Target, a bacterial HTH hxlR-type domain-containing protein: MAKRQHGSKEHPIVELLDSLGRRWSLRIIWELQDGPVKFRALRKACDGVSPSVLNTRVRELRRLELIRKTDHGYALTSDGKSLAAHLVELDRWARRWRKRHPDT

Starting design, a 90-residue minibinder: SVKARLVEILKEYISDDDQKEEFYGMFSTQLDKLIALKEAGEATPEAVRDVLAEFLAQAAEFSRDTKIKKSTIEEIIRKTLELFEELLNQ

Computed backbone of the complex, before any changes:
Amino acid sequence: MAKRQHGSKEHPIVELLDSLGRRWSLRIIWELQDGPVKFRALRKACDGVSPSVLNTRVRELRRLELIRKTDHGYALTSDGKSLAAHLVELDRWARRWRKRHPDT
Amino acid sequence: SVKARLVEILKEYISDDDQKEEFYGMFSTQLDKLIALKEAGEATPEAVRDVLAEFLAQAAEFSRDTKIKKSTIEEIIRKTLELFEELLNQ
């Protein structure tokens, strides 16, 4: 059965943000910046998240081709590394933004 | 419980803790879906078929990603499908 992604070609940033906004998705990308990490270590880095939730997040990030499985664990793809670099810059912007609006 | 039985199946066939947790995450995801469907009274043949299809797709993907013997993975799948059947017959 052919799968059609509603709206994805017109609004790729919305599709991406929907996926990245799920709990643990950004944490996984952060943890993989320095090399491959095995499943159990990822669970530990994600505050002991249940294996079923971590499986779902990892499969979603694999479907998006942002991470891949290697003999040494899960690793960022070249697209995943590029995205992580953009997220670092967004994080820096967000920290400056929060300092301007600390009462929230 | 059904999840405790899944743990016992995986312990029988997999000694590596990392692989065991990864298999548990994969298979328990589909058990959680079946439990939710049953509790909501929505375990129709179509919904159950969709869960089983996704389970088999994930199992095939994991079989390609791992160095565990194919015959061992097939036996784990068979016993896990028996758990699915028991859950649905309650």

The site was mostly helical and rich in positive charge. Binder helix 2 ran past the target's Lys38, Phe39, Arg40, Arg43 and Tyr74 toward Pro51 and Ser52, while helix 3 faced the target's Asn55, Arg59, Arg62 and Lys69. All structures and outcomes here were computed, and none was checked by experiment. Each mutant was made from, and compared with, the best design up to that point, called the working design.

In this binder, Glu61Leu with Glu75Lys was predicted to reduce binding sharply. Glu61, on binder helix 3, had formed salt bridges with target Arg59 and Arg62, whereas Glu75 on helix 4 had no lasting contact. The mutant could not be placed reliably on the target. Leucine cannot pair with either arginine, which made it the likelier culprit.

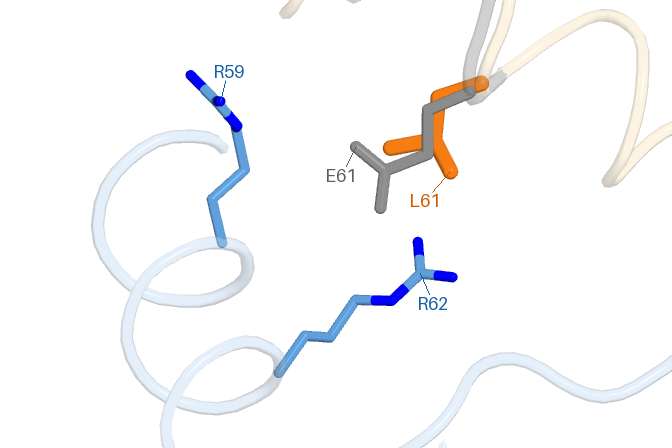
Glu61Leu near target Arg59 and Arg62, with the old side chain gray, the new one orange and target residues blue. Here and below, any dashes link polar atoms that lie close in one sampled model; the text goes by what most predictions agree on, which may be fewer bonds.

For predicted binding, Glu22Asp with Tyr24Gln was very harmful. On binder helix 2, Glu22 had rested against target Phe39 and Tyr74, hydrogen-bonded to that tyrosine and paired with Lys69. The binder's Tyr24 had covered target Pro51. No convincing complex emerged, perhaps because aspartate has less reach, or because glutamine lacks a ring to lay against proline.

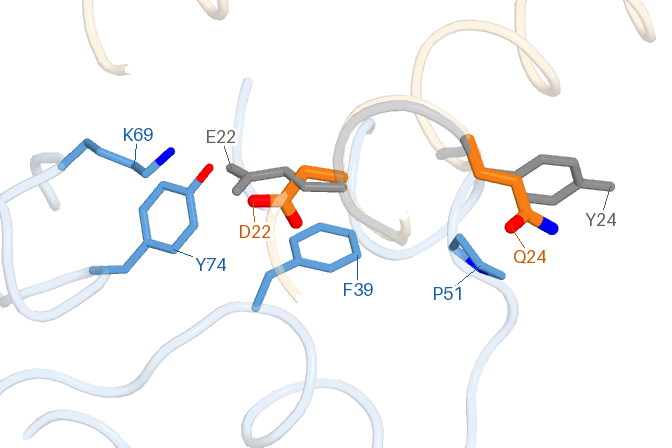
Glu22Asp and Tyr24Gln laid onto the earlier pose, with target Phe39, Pro51, Lys69 and Tyr74.

In the model, Glu21Gly with Gly25Ser appeared to leave the binder far worse at binding, with no dependable pose. Glu21 on helix 2 had lain against target Phe39 and bridged to Arg40 and Arg43. Glycine offers none of that and also tends to loosen helices. The binder's Gly25 had grazed target Pro51, Ser52 and Asn55, where even serine may have been crowded.

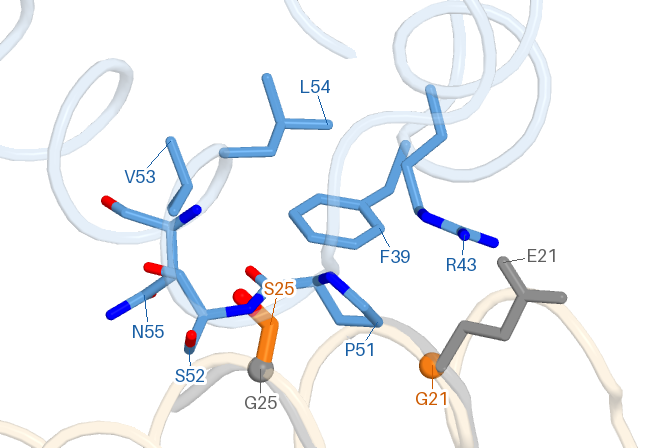
Glu21Gly and Gly25Ser laid onto the earlier pose, near target Phe39, Arg43, Pro51, Ser52 and Asn55.

As far as predicted binding went, Leu6Met with Lys67His was beneficial. Position 6 on binder helix 1 had no stable target contact before or after, and loop residue 67 still only brushed target Asp71. Elsewhere, the binder's Thr29 gained a hydrogen bond to target Asn55, but the mutated residues' own contacts did not explain the gain. Both mutations entered the working design.

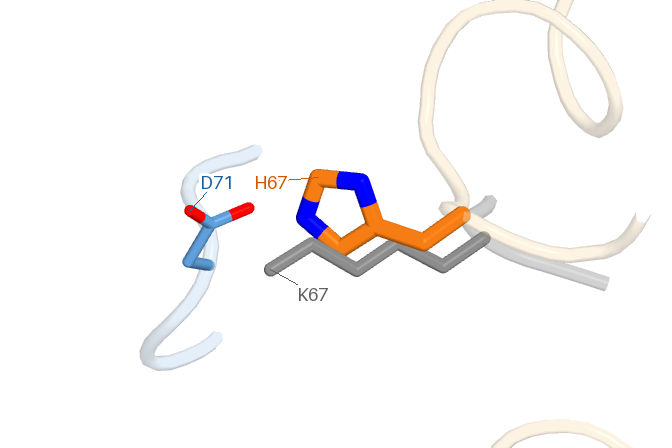
Lys67His beside target Asp71.

Glu21Asp with Gly25Asn was predicted to weaken this binder severely, and its placement became uncertain. Aspartate kept the charge that had served target Arg40 and Arg43, but on a shorter arm. Asparagine added bulk where glycine had let helix 2 pass close to target Pro51, Ser52 and Asn55. Either could have been responsible.

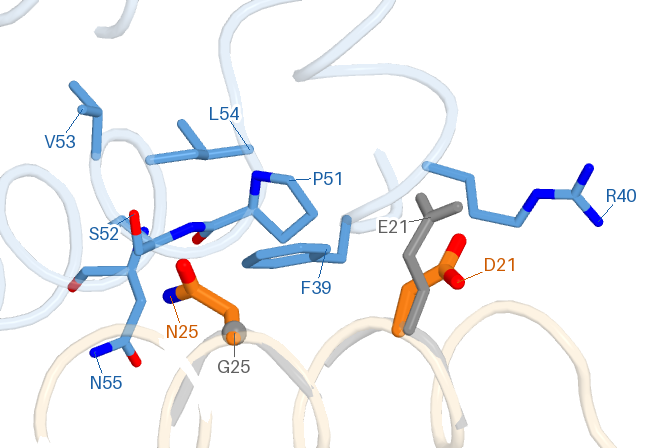
Glu21Asp and Gly25Asn laid onto the earlier pose, near target Phe39, Arg40, Pro51, Ser52 and Asn55.

For binding to the target, Ser28Glu with Ala53Asp was computed to be beneficial. Ser28 on helix 2 had hardly reached target Ser52, but the longer glutamate settled against it and hydrogen-bonded to both its side chain and its backbone. Position 53 on binder helix 3 had no persistent contact either way, so Glu28 was the more plausible contributor. Both were carried forward.

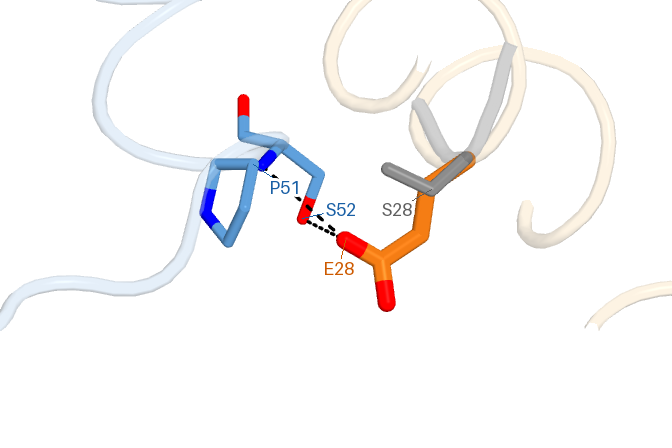
Ser28Glu with target Pro51 and Ser52.

In the model, Asp18Trp with Gly25Arg left the binder much poorer at binding. Asp18 on helix 2 had nestled against target Lys38 and Phe39 and hydrogen-bonded to the backbone of Phe39 and Arg40. Tryptophan cannot mimic that small carboxylate, and arginine brought bulk and positive charge toward an already basic surface. Either might explain why no credible pose was found.

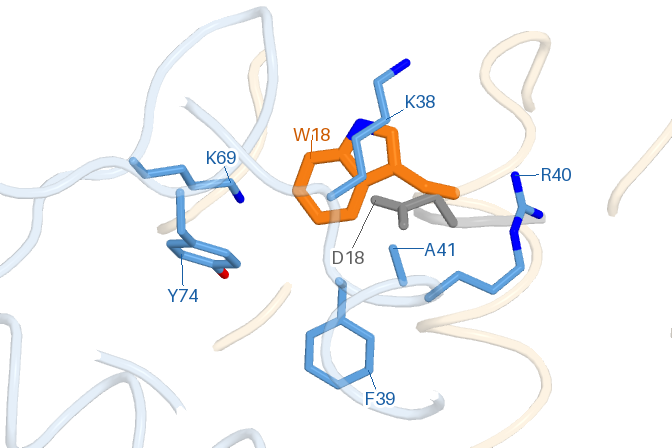
Asp18Trp among target Lys38, Phe39, Arg40, Lys69 and Tyr74.

As far as modelled binding went, Asp17Ala with Asp65Glu was neutral, and neither was kept. Alanine on helix 2 still touched target Arg40 but gave up the salt bridge. On helix 3, Glu65 retained the bridge to target Arg62 and added one to Lys69, while the binder's Glu61 lost its packing against target Arg62. The gains and losses may have cancelled, or all been minor.

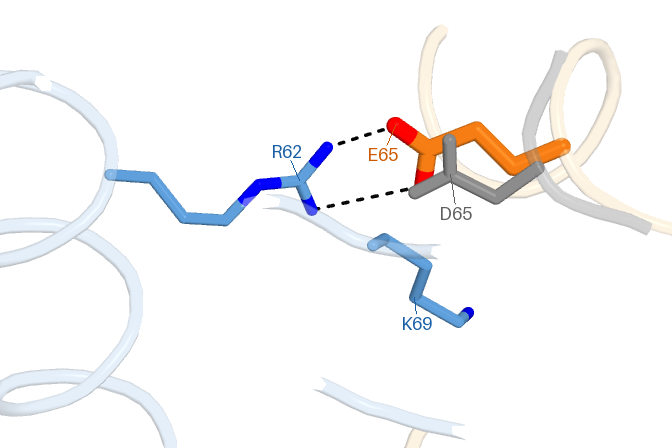
Asp65Glu with target Arg62 and Lys69.

In this binder, Asp18Leu with Glu22Lys cut predicted binding drastically and left no trustworthy pose. Leucine's side chain could not take over the hydrogen bonds to the backbone of target Phe39 and Arg40. Lysine reversed the charge that had paired with target Lys69, probably turning attraction into repulsion.

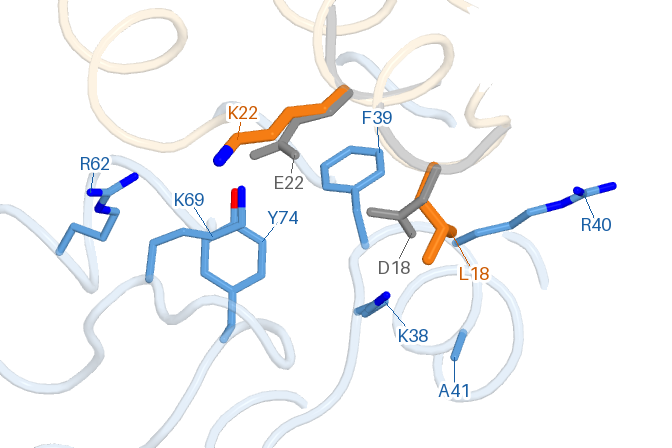
Asp18Leu and Glu22Lys laid onto the earlier pose, near target Lys38, Phe39, Arg40, Lys69 and Tyr74.

For computed binding, Met26Ser with Gln58Asn was very harmful. Position 26 on helix 2 only skimmed target Asn55 in both forms. Gln58 on helix 3 had hydrogen-bonded to target Asn55 and leaned on Arg59, while the shorter asparagine made just a hydrogen bond to Arg59. The binder's Thr29 also lost its bonds to target Ser52 and Asn55, suggesting that this end of the interface had shifted.

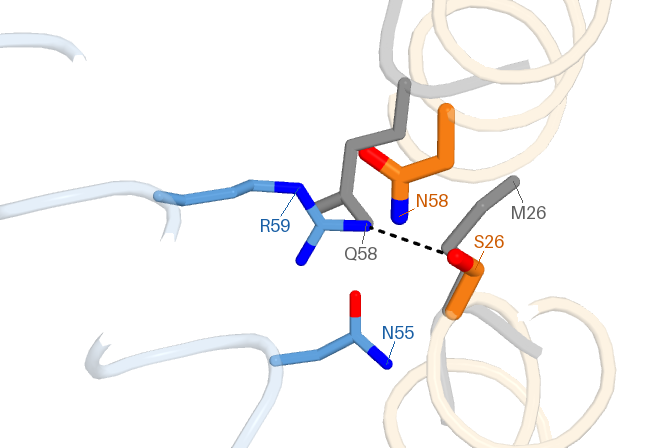
Gln58Asn and Met26Ser with target Asn55 and Arg59.

In the model, Glu28Met with Gln58Asp appeared to make the binder worse at binding. Methionine gave up both of glutamate's hydrogen bonds to target Ser52 and scarcely met that residue. The binder's Asp58 traded the hydrogen bond to target Asn55 for a salt bridge with Arg59, so the uncompensated loss was at position 28.

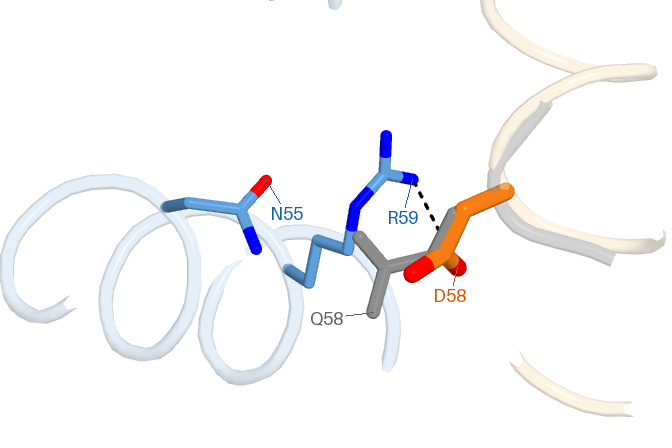
Gln58Asp with target Asn55 and Arg59.

As far as predicted binding went, Glu21Asp with Glu22Ile was detrimental. Aspartate held both salt bridges to target Arg40 and Arg43, though it no longer packed against Arg40. Isoleucine stayed on target Phe39 but lost Lys69 and Tyr74, as might be expected without a polar tip. Since a pose survived with Asp21 here, Gly25Asn looked the likelier problem in their earlier pairing.

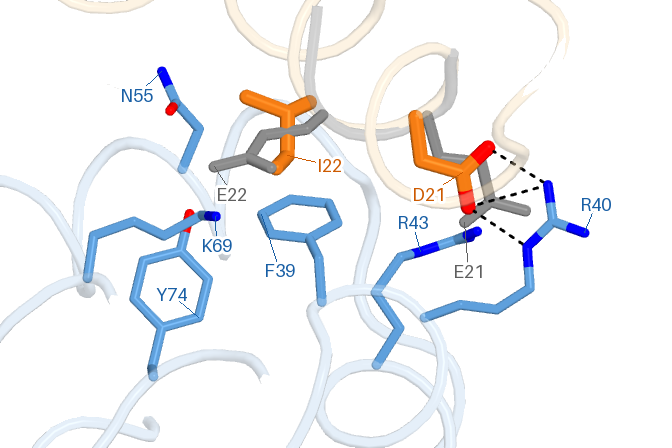
Glu21Asp and Glu22Ile with target Phe39, Arg40, Arg43, Lys69 and Tyr74.

Met26Thr with Asp65Ser was predicted to reduce binding. Threonine remained in marginal contact with target Asn55. Serine hydrogen-bonded to target Lys69 but, being uncharged, lost the salt bridge to Arg62. That was the most visible cost, although threonine's poor fit to helices may have added to it.

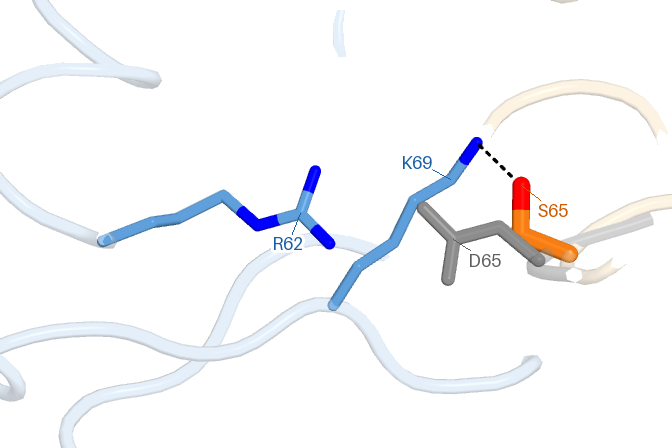
Asp65Ser with target Arg62 and Lys69.

For modelled binding, Glu22Asn with Gly25Leu was highly damaging, and the binder found no well-defined position. Asparagine lacked the charge and length that glutamate had used at target Lys69 and Tyr74. Leucine may also have wedged helix 2 away from target Pro51, Ser52 and Asn55.

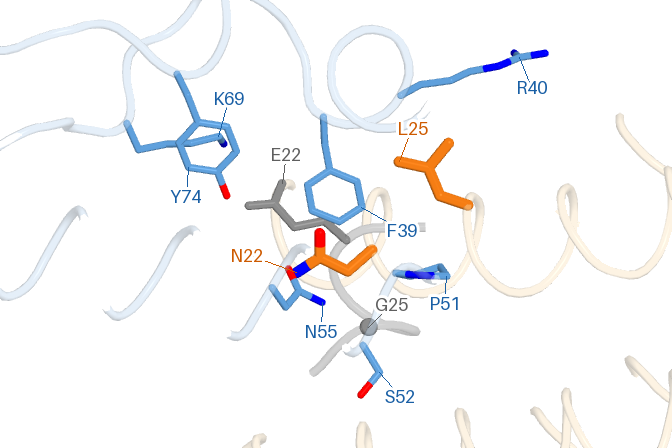
Glu22Asn and Gly25Leu with target Phe39, Pro51, Ser52, Asn55, Lys69 and Tyr74.

In the model, Glu22Pro with His67Leu left the binder far less able to bind, without a reliable pose. Proline removed the carboxylate that had engaged target Lys69 and Tyr74, and probably distorted helix 2 as well. The loop histidine had only grazed target Asp71, making its replacement the weaker suspect.

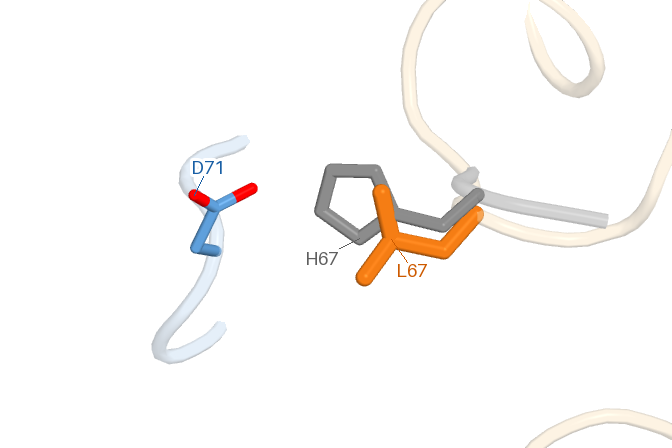
His67Leu laid onto the earlier pose, beside target Asp71.

As far as computed binding went, Asp53Ala with Gln58Asp was neutral, so the working design stood. Binder position 53 again had no steady partner, and Asp58 again exchanged the hydrogen bond to target Asn55 for a salt bridge with Arg59. That seemed a fair trade, which pointed to Glu28Met as the costly half of the earlier Gln58Asp mutant.

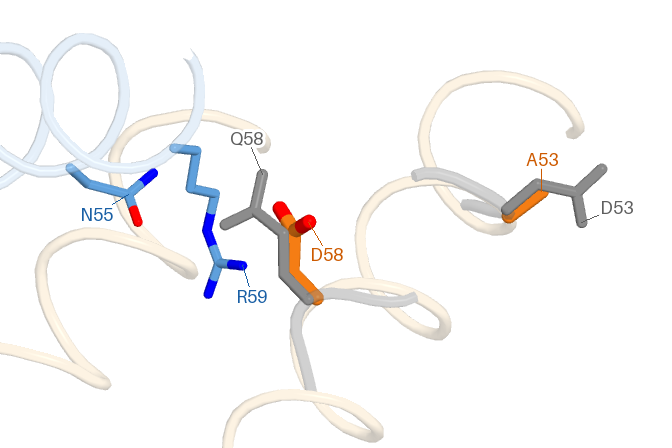
Gln58Asp and Asp53Ala, shown with target Asn55 and Arg59.

In this binder, Met26Ile with Asp32Gly, both on helix 2, boosted predicted binding. Isoleucine touched target Asn55 as lightly as methionine had, and glycine dropped aspartate's faint contact with target Ser52. These contacts did not account for the improvement, and neither mutation could be credited alone. Both joined the working design.

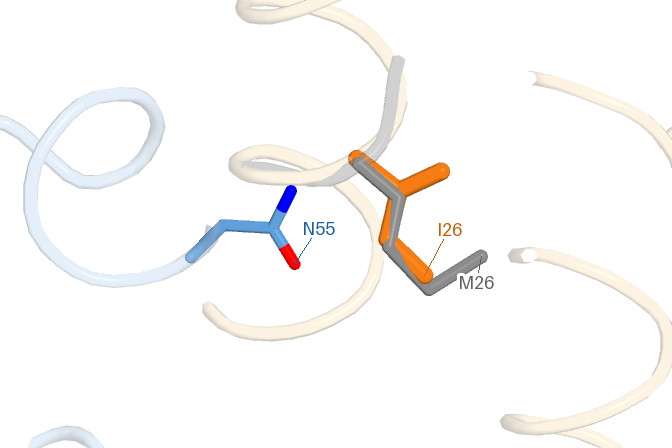
Met26Ile beside target Asn55.

For binding to the target, Ile26His with Ala57Asp was predicted to be harmful. Histidine pressed against target Asn55, which gained a hydrogen bond to the backbone of binder Glu22. However, the binder's Thr29 lost its bonds to target Ser52 and Asn55, and binder Asp18 lost its packing on target Phe39. The new contact may have displaced better ones, though an indirect effect of Asp57, on helix 3 and without steady target contact, remained possible.

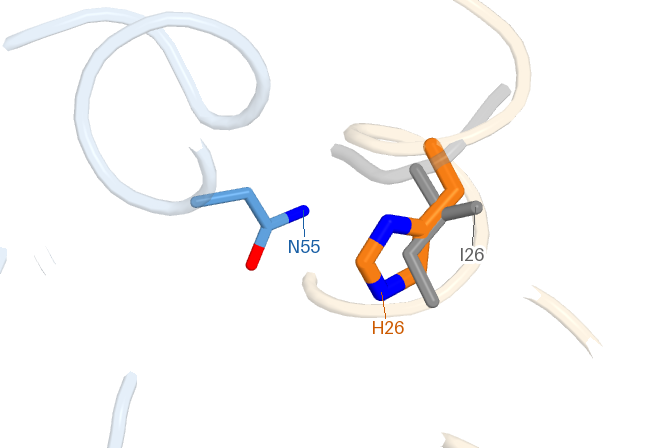
Ile26His beside target Asn55.

In the model, Glu22Gln with Asp65Tyr appeared to leave the binder far worse at binding. Glutamine stayed against target Phe39, but lost Tyr74 and held Lys69 by a hydrogen bond in place of a salt bridge. The new tyrosine lay against target Lys69 with no bridge to Arg62. Removing two negative charges from opposite this basic patch was the probable cause.

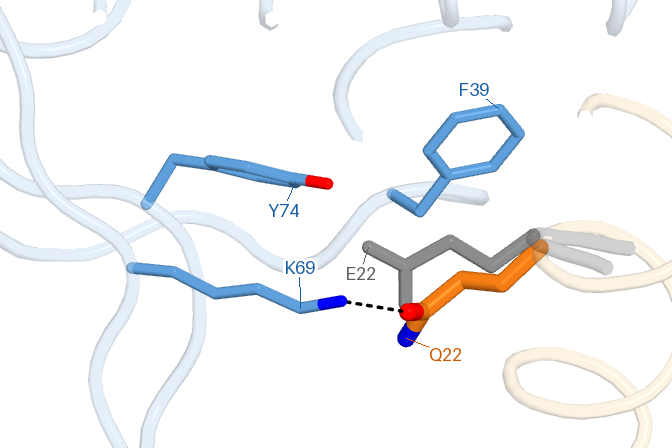
Glu22Gln with target Phe39, Lys69 and Tyr74.

The best design overall carried Leu6Met, Met26Ile, Ser28Glu, Asp32Gly, Ala53Asp and Lys67His. It had a confidently modelled interface and was predicted to bind far better than the start.

Its sequence: SVKARMVEILKEYISDDDQKEEFYGIFETQLGKLIALKEAGEATPEAVRDVLDEFLAQAAEFSRDTHIKKSTIEEIIRKTLELFEELLNQ

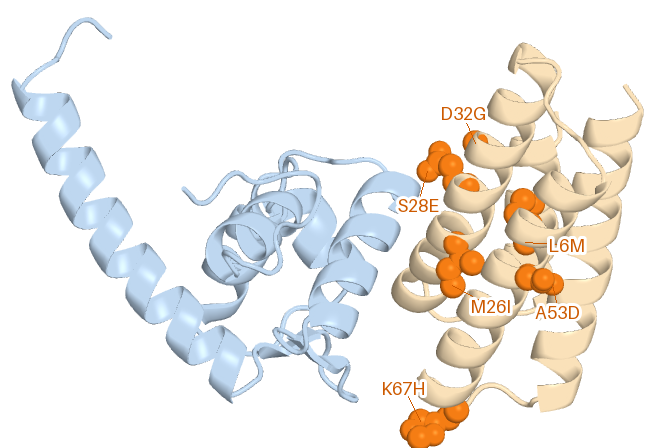
The final complex, with the target pale blue, the binder pale orange and side chains that differ from the start as orange spheres.

Against this target, the predictions favored an acidic face spread over two helices. On helix 2, that meant a compact Asp18 for the backbone of target Phe39 and Arg40, Glu21 for target Arg40 and Arg43, and a full-length Glu22 for target Phe39, Lys69 and Tyr74. On helix 3, it meant Glu61 for target Arg59 and Arg62, and either acid at binder position 65. The salt bridge from binder Asp17 seemed dispensable, at least alongside Asp65Glu.

Around target Pro51, Ser52 and Asn55, the favored binder offered the Tyr24 ring, glycine at 25, isoleucine at 26, and hydrogen bonds from Glu28 and Thr29. Glutamine or aspartate served at binder position 58. With the caveat that mutations always came in pairs, the predictions argued against replacing Glu22, adding a side chain at 25, stripping the charge from 18, 21, 28, 61 or 65, or gaining a contact at the expense of Thr29's hydrogen bonds.